# Mutating a minibinder against pseudoazurin

The target is pseudoazurin from Pseudomonadota, a member of a family of small copper proteins that carry electrons. The site is a patch of loops mixing nonpolar, polar and charged side chains.

Target sequence: MNRTRNAAGRLVRLLCVGTMAVAGAQAAQADDIRIRMLDTSASGPLAFQPGFVKAKVGDTVIFEPTPNGGHSSVSLLVPPGAHAWSGEADTALRVKLEAEGVYLYACAAHERMGMVGVIQVGTPVNLAAAQAMAKKTSATFVMNKDRFTQALAQVK

Starting minibinder, 74 residues: QKIFKIKDGETRAHFVALMAAAGYKDFSYEDEDGKIHRVTQEPQKASLSPFEKVYREEGLPELLELLEEIKALQ

Co-folded model of the target and the binder:
């Protein structure tokens, strides 16, 4: 009954060392990141919470609405290599982050009330374009006018 | 004692925003079931006149009426 240990133990040790050392395939785990769409928040009414997210390529953002608030998420700017999105009101939306850069988005119904947010994915390769779009868009706000400025200040 | 009656969630979202812009920190409303809700929200103190243009341009007459009711509190 002790005749079956010899080959299995040696083979497992040699293969495990080689496998554990360099398998870059497990280097990045994709995360799910929740962004709530709220009527009220500590930062004022009509908010994405959090209003700034730092993420990695391959992460997914989940936009979760407060029911019946008319809240949605629509991209205003995405970096090269990413796809724009336009979510339905009062419906949760999943967005896979496909490219490095700065993403700007808004609630379609509440953009002019400053219901906006920012996602940074890796290196902010399009930061100048994002700052220009944010300035142009913020000029239309009737409230929450500093939200893009405050969120973009967190981009590093 | 004026109690705002808010018929749905989208109207609620606008009501909260307008009250905050008008400078109110604590306020309440009655929902479609007659239940009273208290809201605490940091005021943002903004002019209400730009909201009129937004609601007119977007074709939202019920929100224009709500805006006028809120202006009348001041």
């Amino acid at each position: 009954m002790n005749r079956t240990r010899n080959a299995a133990g040696r083979l497992v040790r040699l293969l495990c060392v080689g496998t554990m050392a360099v398998a870059g395939a497990q280097a990045a785990q994709a995360d799910d990141i929740r962004i709530r769409m709220l009527d009220t928040s500590a930062s004022g009414p009509l908010a994405f919470q959090p209003g700034f997210v730092k993420a990695k390529v391959g992460d997914t953002v989940i936009f979760e609405p407060t029911p019946n608030g008319g809240h949605s998420s629509v991209s205003l700017l995405v970096p090269p290599g990413a796809h724009a999105w336009s979510g339905e009101a009062d419906t949760a939306l999943r967005v896979k982050l496909e490219a490095e850069g700065v993403y700007l988005y808004a609630c379609a119904a509440h953009e002019r009330m400053g219901m906006v947010g920012v996602i940074q994915v890796g290196t902010p390769v399009n930061l100048a374009a994002a700052q220009a779009m944010a300035k142009k868009t913020s000029a239309t706000f009737v409230m929450n006018k500093d939200r893009f400025t405050q969120a973009l200040a967190q981009v590093k | 004692q004026k109690i705002f009656k808010i018929k749905d969630g989208e109207t609620r979202a606008h009501f909260v925003a307008l009250m905050a812009a008008a400078g109110y920190k604590d306020f309440s409303y009655e929902d479609e079931d007659g239940k009273i809700h208290r809201v605490t929200q940091e005021p943002q103190k903004a002019s209400l006149s730009p909201f009129e243009k937004v609601y007119r341009e977007e074709g939202l007459p019920e929100l224009l009426e709500l805006l006028e009711e809120i202006k009348a509190l001041q």

Every verdict on binding here comes from a prediction, with structures and rankings alike computed rather than measured.

## 1. Gln41 to Met

Changing binder loop residue Gln41 to Met leaves the ranking about the same. Methionine still rests against target Thr40 and Pro45 but gives up the contact with Gly44 and the hydrogen bond to the Ser41 backbone, so that bond seems dispensable. The starting design remains the current lead.

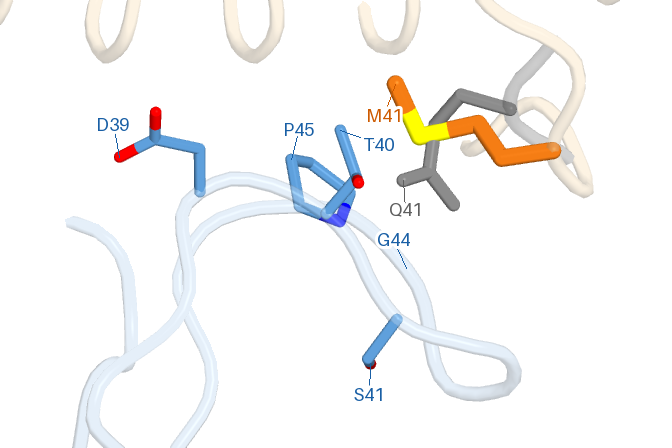
Gln41 to Met near target Thr40, Ser41 and Pro45, with the old side chain gray, the new orange and target residues blue. In every panel, a dashed line is a polar contact in that particular model; the description keeps to bonds found in a majority of the models.

## 2. Ala13 to Tyr, Ala20 to Phe

With Ala13 to Tyr and Ala20 to Phe in helix 1, the candidate ranks far worse. Binder Ala13 grazes the target around Gly69 and His71, while Ala20 lies against target Pro45. No reliable pose emerges for the mutant, perhaps because one or both rings lack room.

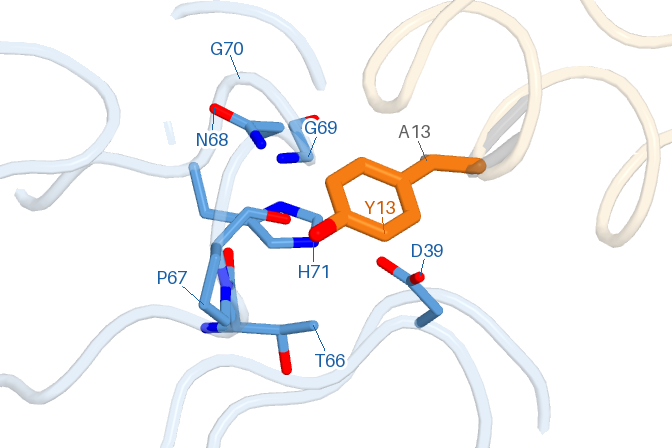
Ala13 to Tyr, overlaid on the earlier pose, near target Asp39, Gly69 and His71.

## 3. Tyr24 to Arg, Glu42 to Ile, Pro50 to Asp

Two loop mutations, Tyr24 to Arg and Glu42 to Ile, plus Pro50 to Asp in helix 2, rank better and are carried forward. Position 24 makes no lasting contact either way, Ile42 now brushes target Ala42, and Asp50 meets target Val142 as proline did. Binder Gln41 loosens from target Thr40. These contacts neither explain the gain nor single out a mutation.

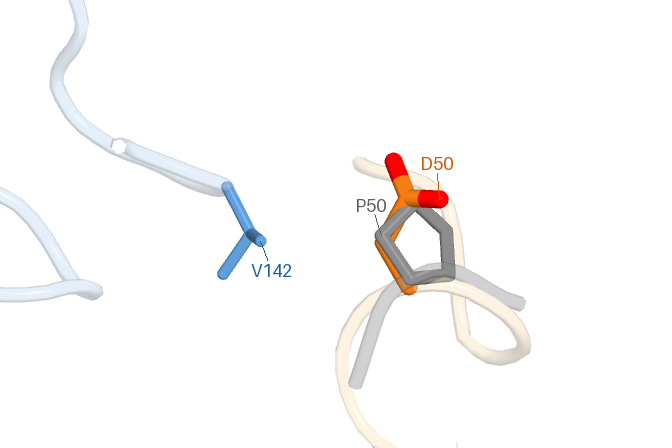
Pro50 to Asp beside target Val142.

## 4. Glu57 to Arg

Glu57 to Arg, in helix 2, ranks worse. A salt bridge with target Arg112 gives way to two neighboring positive charges, and repulsion is the likely cost. Binder Glu58 takes up a bridge to that arginine, apparently without making up the difference.

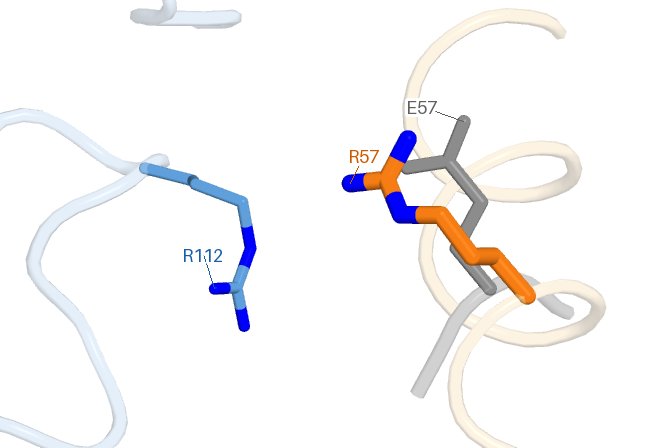
Glu57 to Arg beside target Arg112.

## 5. His14 to Thr, Gln41 to Val

Pairing His14 to Thr in helix 1 with Gln41 to Val in the loop gives a better-ranked candidate, now the current lead. The smaller threonine keeps a hydrogen bond to target His110, and valine settles against target Thr40, which glutamine only grazed. Binder Glu58 gains a salt bridge to target Arg112, while binder Val16 loses its packing against Thr40. Either mutation could be responsible.

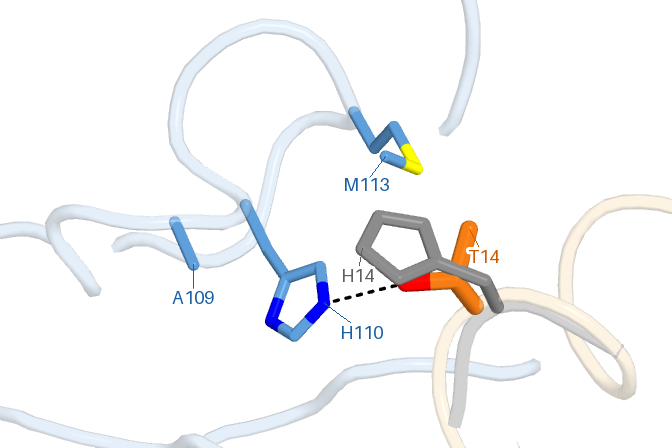
His14 to Thr near target Ala109, His110 and Met113.

## 6. Glu10 to Arg, Asp50 to Asn

The ranking worsens with Glu10 to Arg in helix 1 and Asp50 to Asn in helix 2. Glu10 shares a backbone hydrogen bond with target Asn68 and lies against Gly70, whereas arginine only skims that loop. Asn50 retains the contact with target Val142, so position 10 looks the likelier cause, though the lost charge at 50 may matter too.

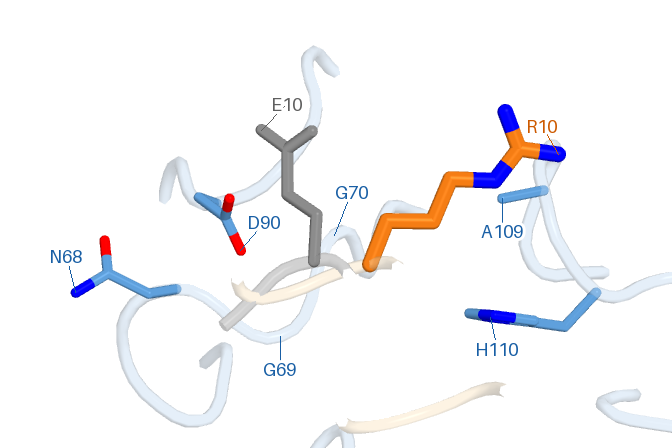
Glu10 to Arg near target Asn68, Gly70 and His110.

## 7. Arg12 to Glu

Reversing a helix 1 charge, Arg12 to Glu, ranks worse. Arginine forms a salt bridge with target Asp39 and a hydrogen bond to the Pro67 backbone. Glutamate supplies neither and just grazes target Asn68, suggesting that this spot prefers a positive hydrogen-bond donor.

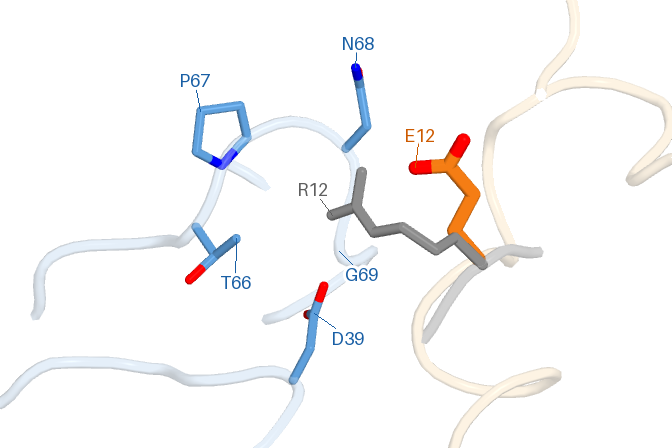
Arg12 to Glu near target Asp39, Pro67 and Asn68.

## 8. Ala46 to Pro

Ala46 to Pro, in a binder loop, ranks far worse. Alanine itself hardly reaches target Val142, but with proline, binder Gln44 loses its hydrogen bond to the target Asn144 backbone, and binder Ala13 and Thr14 lose their holds on target Gly69 and His110. Proline's constrained backbone may reshape the loop and disturb how the binder sits.

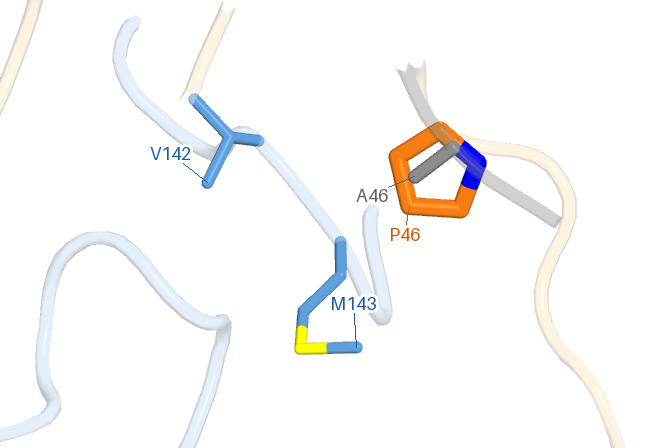
Ala46 to Pro near target Val142 and Met143.

## 9. Gln44 to Trp

In the same loop, Gln44 to Trp produces a far worse ranking. Glutamine lies against target Met143 and Asn144, hydrogen bonding to the latter's backbone and side chain. Tryptophan trades all this for contact with target Pro45, and binder Arg12 loses its salt bridge. Bulk seems a poor substitute for the amide.

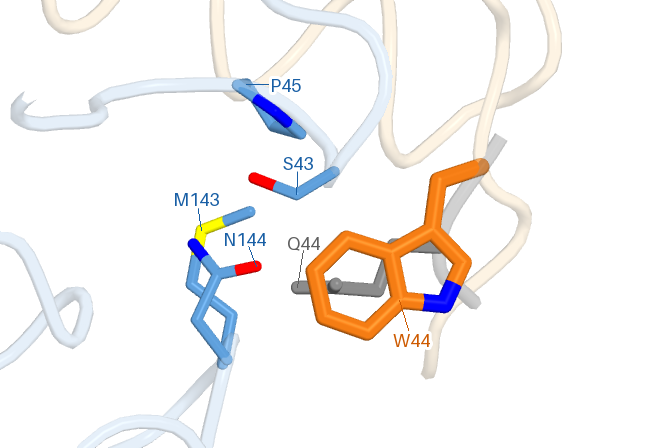
Gln44 to Trp near target Pro45, Met143 and Asn144.

## 10. Glu10 to Thr, Arg12 to Glu, Ala17 to Leu

Together, Glu10 to Thr, Arg12 to Glu and Ala17 to Leu in helix 1 rank far worse. Positions 10 and 12 disengage from the target and the binder shifts, although leucine keeps alanine's contacts with target Pro45 and Leu46. Glu12 is unfavorable by itself, and the other mutations probably add to the damage.

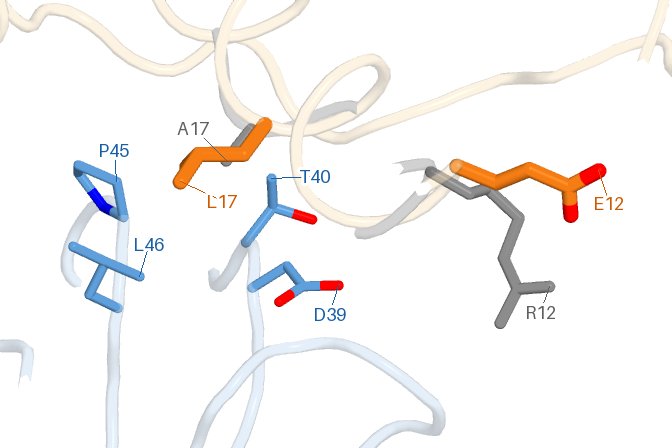
Ala17 to Leu and Arg12 to Glu near target Asp39, Pro45 and Leu46, with the old binder overlaid on the new pose.

## 11. Ala13 to Asn, Ala17 to Met, Val41 to Ser

This candidate combines Ala13 to Asn and Ala17 to Met in helix 1 with Val41 to Ser in the loop, and ranks far worse. The original residues sit against target Gly69, Pro45 with Leu46, and Thr40, respectively. The mutant cannot be placed with confidence, so crowding at the alanine positions is only a plausible guess.

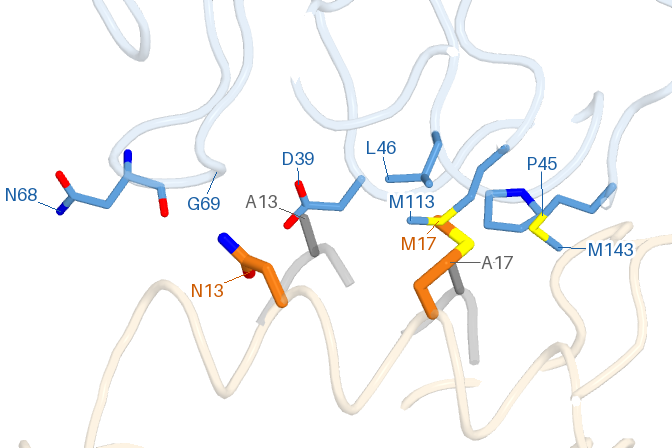
Ala13 to Asn and Ala17 to Met, overlaid on the earlier pose, near target Pro45, Leu46 and Gly69.

## 12. Val41 to Tyr

On its own, the loop mutation Val41 to Tyr ranks far worse. Packing moves from target Thr40 to Pro45, while binder Glu10 loses its contact with target Gly70 and binder Thr14 its bond to target His110. Since flexible methionine is tolerated here in the starting design, the rigid ring may be what unsettles helix 1.

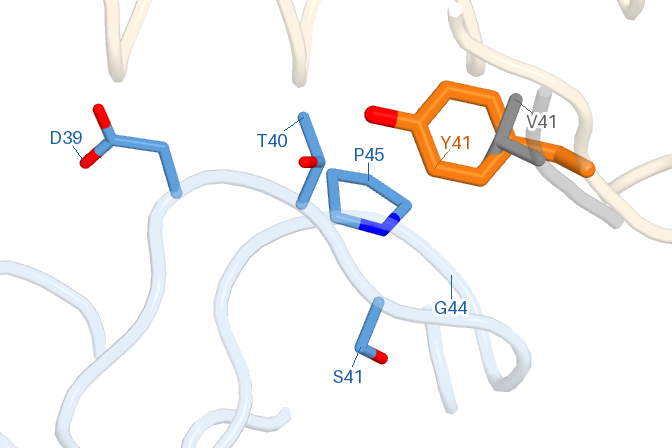
Val41 to Tyr near target Thr40 and Pro45, with the old binder overlaid on the new pose.

## 13. Asp50 to Ile

Asp50 to Ile, in helix 2, ranks far worse and yields no dependable pose. Aspartate touches target Val142, so a hydrophobic replacement might seem natural. Aspartate and proline both suit the beginning of a helix better than isoleucine does, which may matter here, but the contacts leave the cause open.

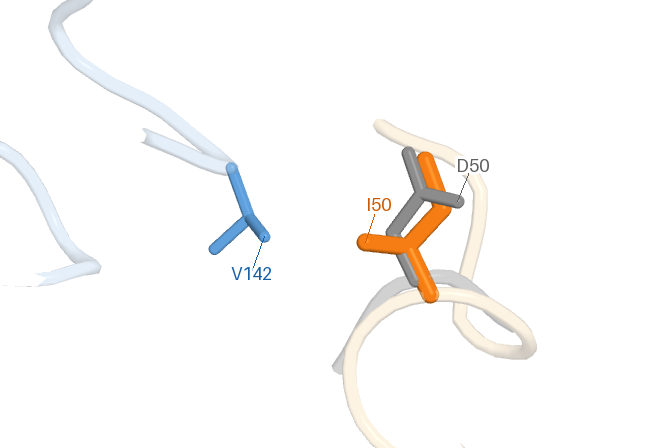
Asp50 to Ile beside target Val142.

## 14. His37 to Arg

With His37 to Arg in strand 2, the candidate ranks better and becomes the current lead. Neither side chain touches the target consistently, so direct contacts do not account for the gain.

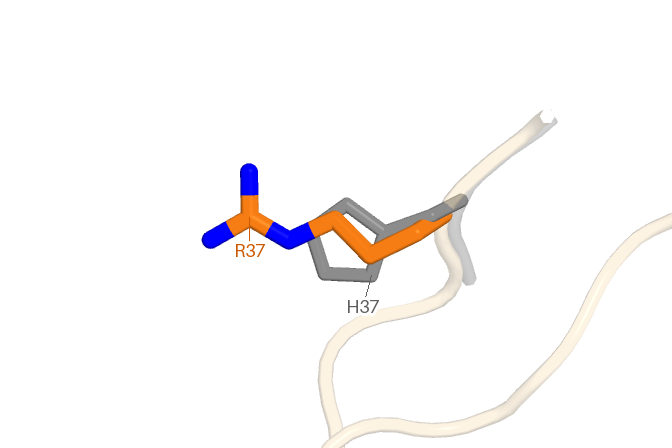
His37 to Arg, with no target residue close enough to draw.

## 15. Glu32 to Ile, Glu68 to Lys

Glu32 to Ile in a loop and Glu68 to Lys in helix 3 together rank far worse. Neither glutamate has a steady target partner, nor does the lysine. Ile32 reaches target Asn68 and binder Ile42 gains packing, but binder Glu10, Ala13 and Val41 all lose some. The new contacts may come at the expense of more useful ones.

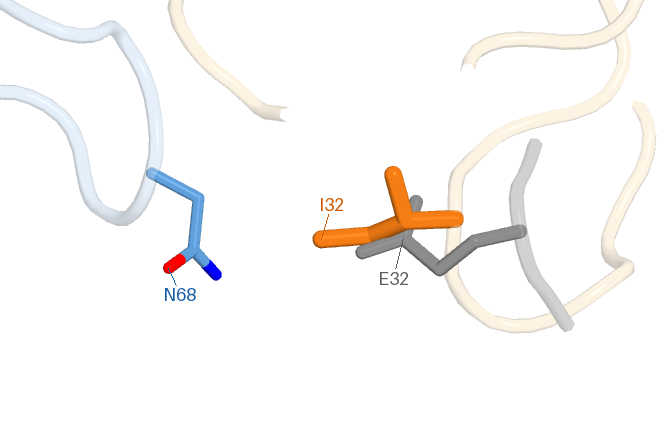
Glu32 to Ile beside target Asn68.

## 16. Asp8 to Ser

Changing Asp8 to Ser, in the loop before helix 1, worsens the ranking. Neither residue holds onto the target, so the effect is presumably indirect. Despite gains elsewhere, binder Gln44 loses a hydrogen bond to target Asn144, and binder Glu57 its bridge to target Arg112.

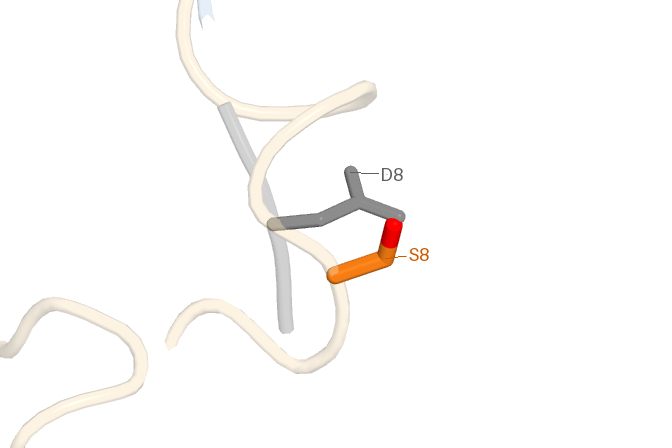
Asp8 to Ser, with no target residue within drawing range.

## 17. Arg38 to Thr, Glu58 to Lys

The candidate carrying Arg38 to Thr in strand 2 and Glu58 to Lys in helix 2 ranks worse. Position 38 has no regular target contact, while position 58 exchanges its salt bridge with target Arg112 for glancing contact with Ala108 and Ala109. The charge reversal is the likelier cause, echoing binder position 57.

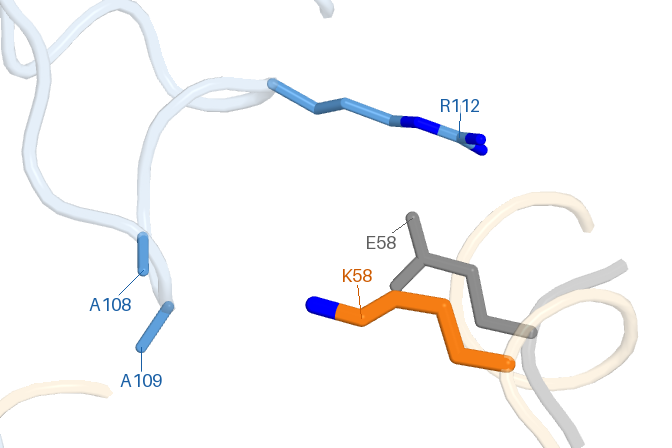
Glu58 to Lys near target Ala108, Ala109 and Arg112.

## 18. Val16 to Phe, Val41 to Phe

Val16 to Phe in helix 1, with Val41 to Phe in the loop, ranks far worse. Phe16 presses against target Asp39, which valine only brushed, placing a nonpolar ring beside a charge. Phe41 loosens valine's packing against target Thr40 and Pro45. Either could hurt, though the result agrees with tyrosine at 41.

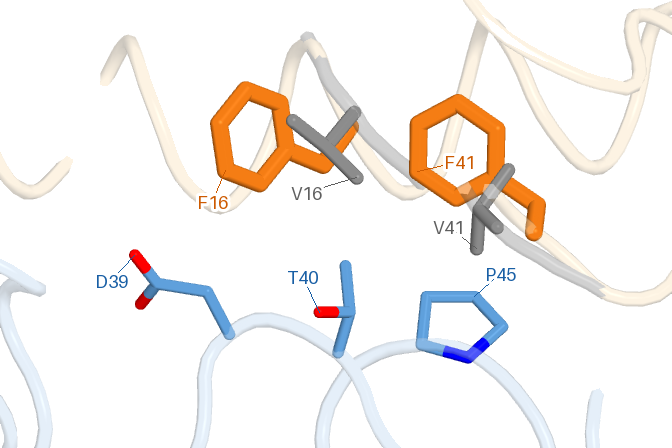
Val41 to Phe and Val16 to Phe near target Asp39, Thr40 and Pro45.

## What this target wants from a binder

The best design is candidate 14, whose confidently predicted interface ranks far better than the start. It carries His14 to Thr, Tyr24 to Arg, His37 to Arg, Gln41 to Val, Glu42 to Ile and Pro50 to Asp.

Final sequence: QKIFKIKDGETRATFVALMAAAGRKDFSYEDEDGKIRRVTVIPQKASLSDFEKVYREEGLPELLELLEEIKALQ

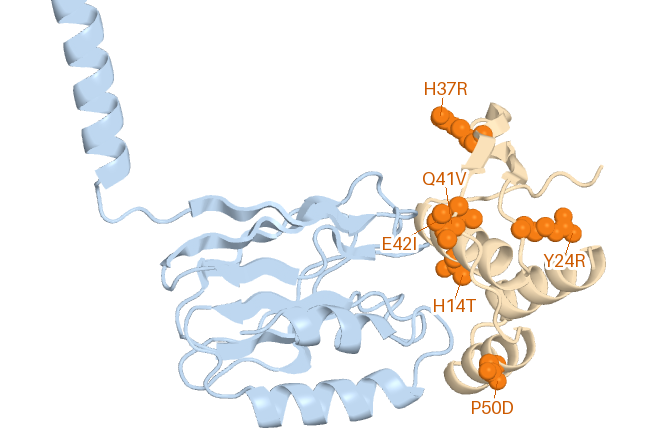
The final complex, with the target pale blue, the binder pale orange and mutated side chains as orange spheres.

The predictions favor complementary charges: binder Arg12 opposite target Asp39, and binder Glu57 and Glu58 opposite target Arg112. They also favor a close-fitting helix 1, with Glu10 against target Gly70, Thr14 hydrogen bonding to target His110, and alanines at 13, 17 and 20 against target Gly69, Pro45 and Leu46. The case for those alanines rests on combined mutations only.

In the binder loop, the preference is for compact, nonpolar Val41 against target Thr40 and Pro45, and the Gln44 amide at target Asn144. In helix 2, Asp50 meets target Val142. Binder Phe51 covers target Met113, Val142 and Met143, and binder Val54 rests on target Arg112, though neither is tested by mutation. Binder Arg37 is favored for reasons the contacts do not reveal.

Predicted binding suffers with reversed charges at the salt bridges, aromatic rings at binder positions 41 or 44, proline at 46, isoleucine at 50, serine at 8, and combinations that enlarge those helix 1 alanines.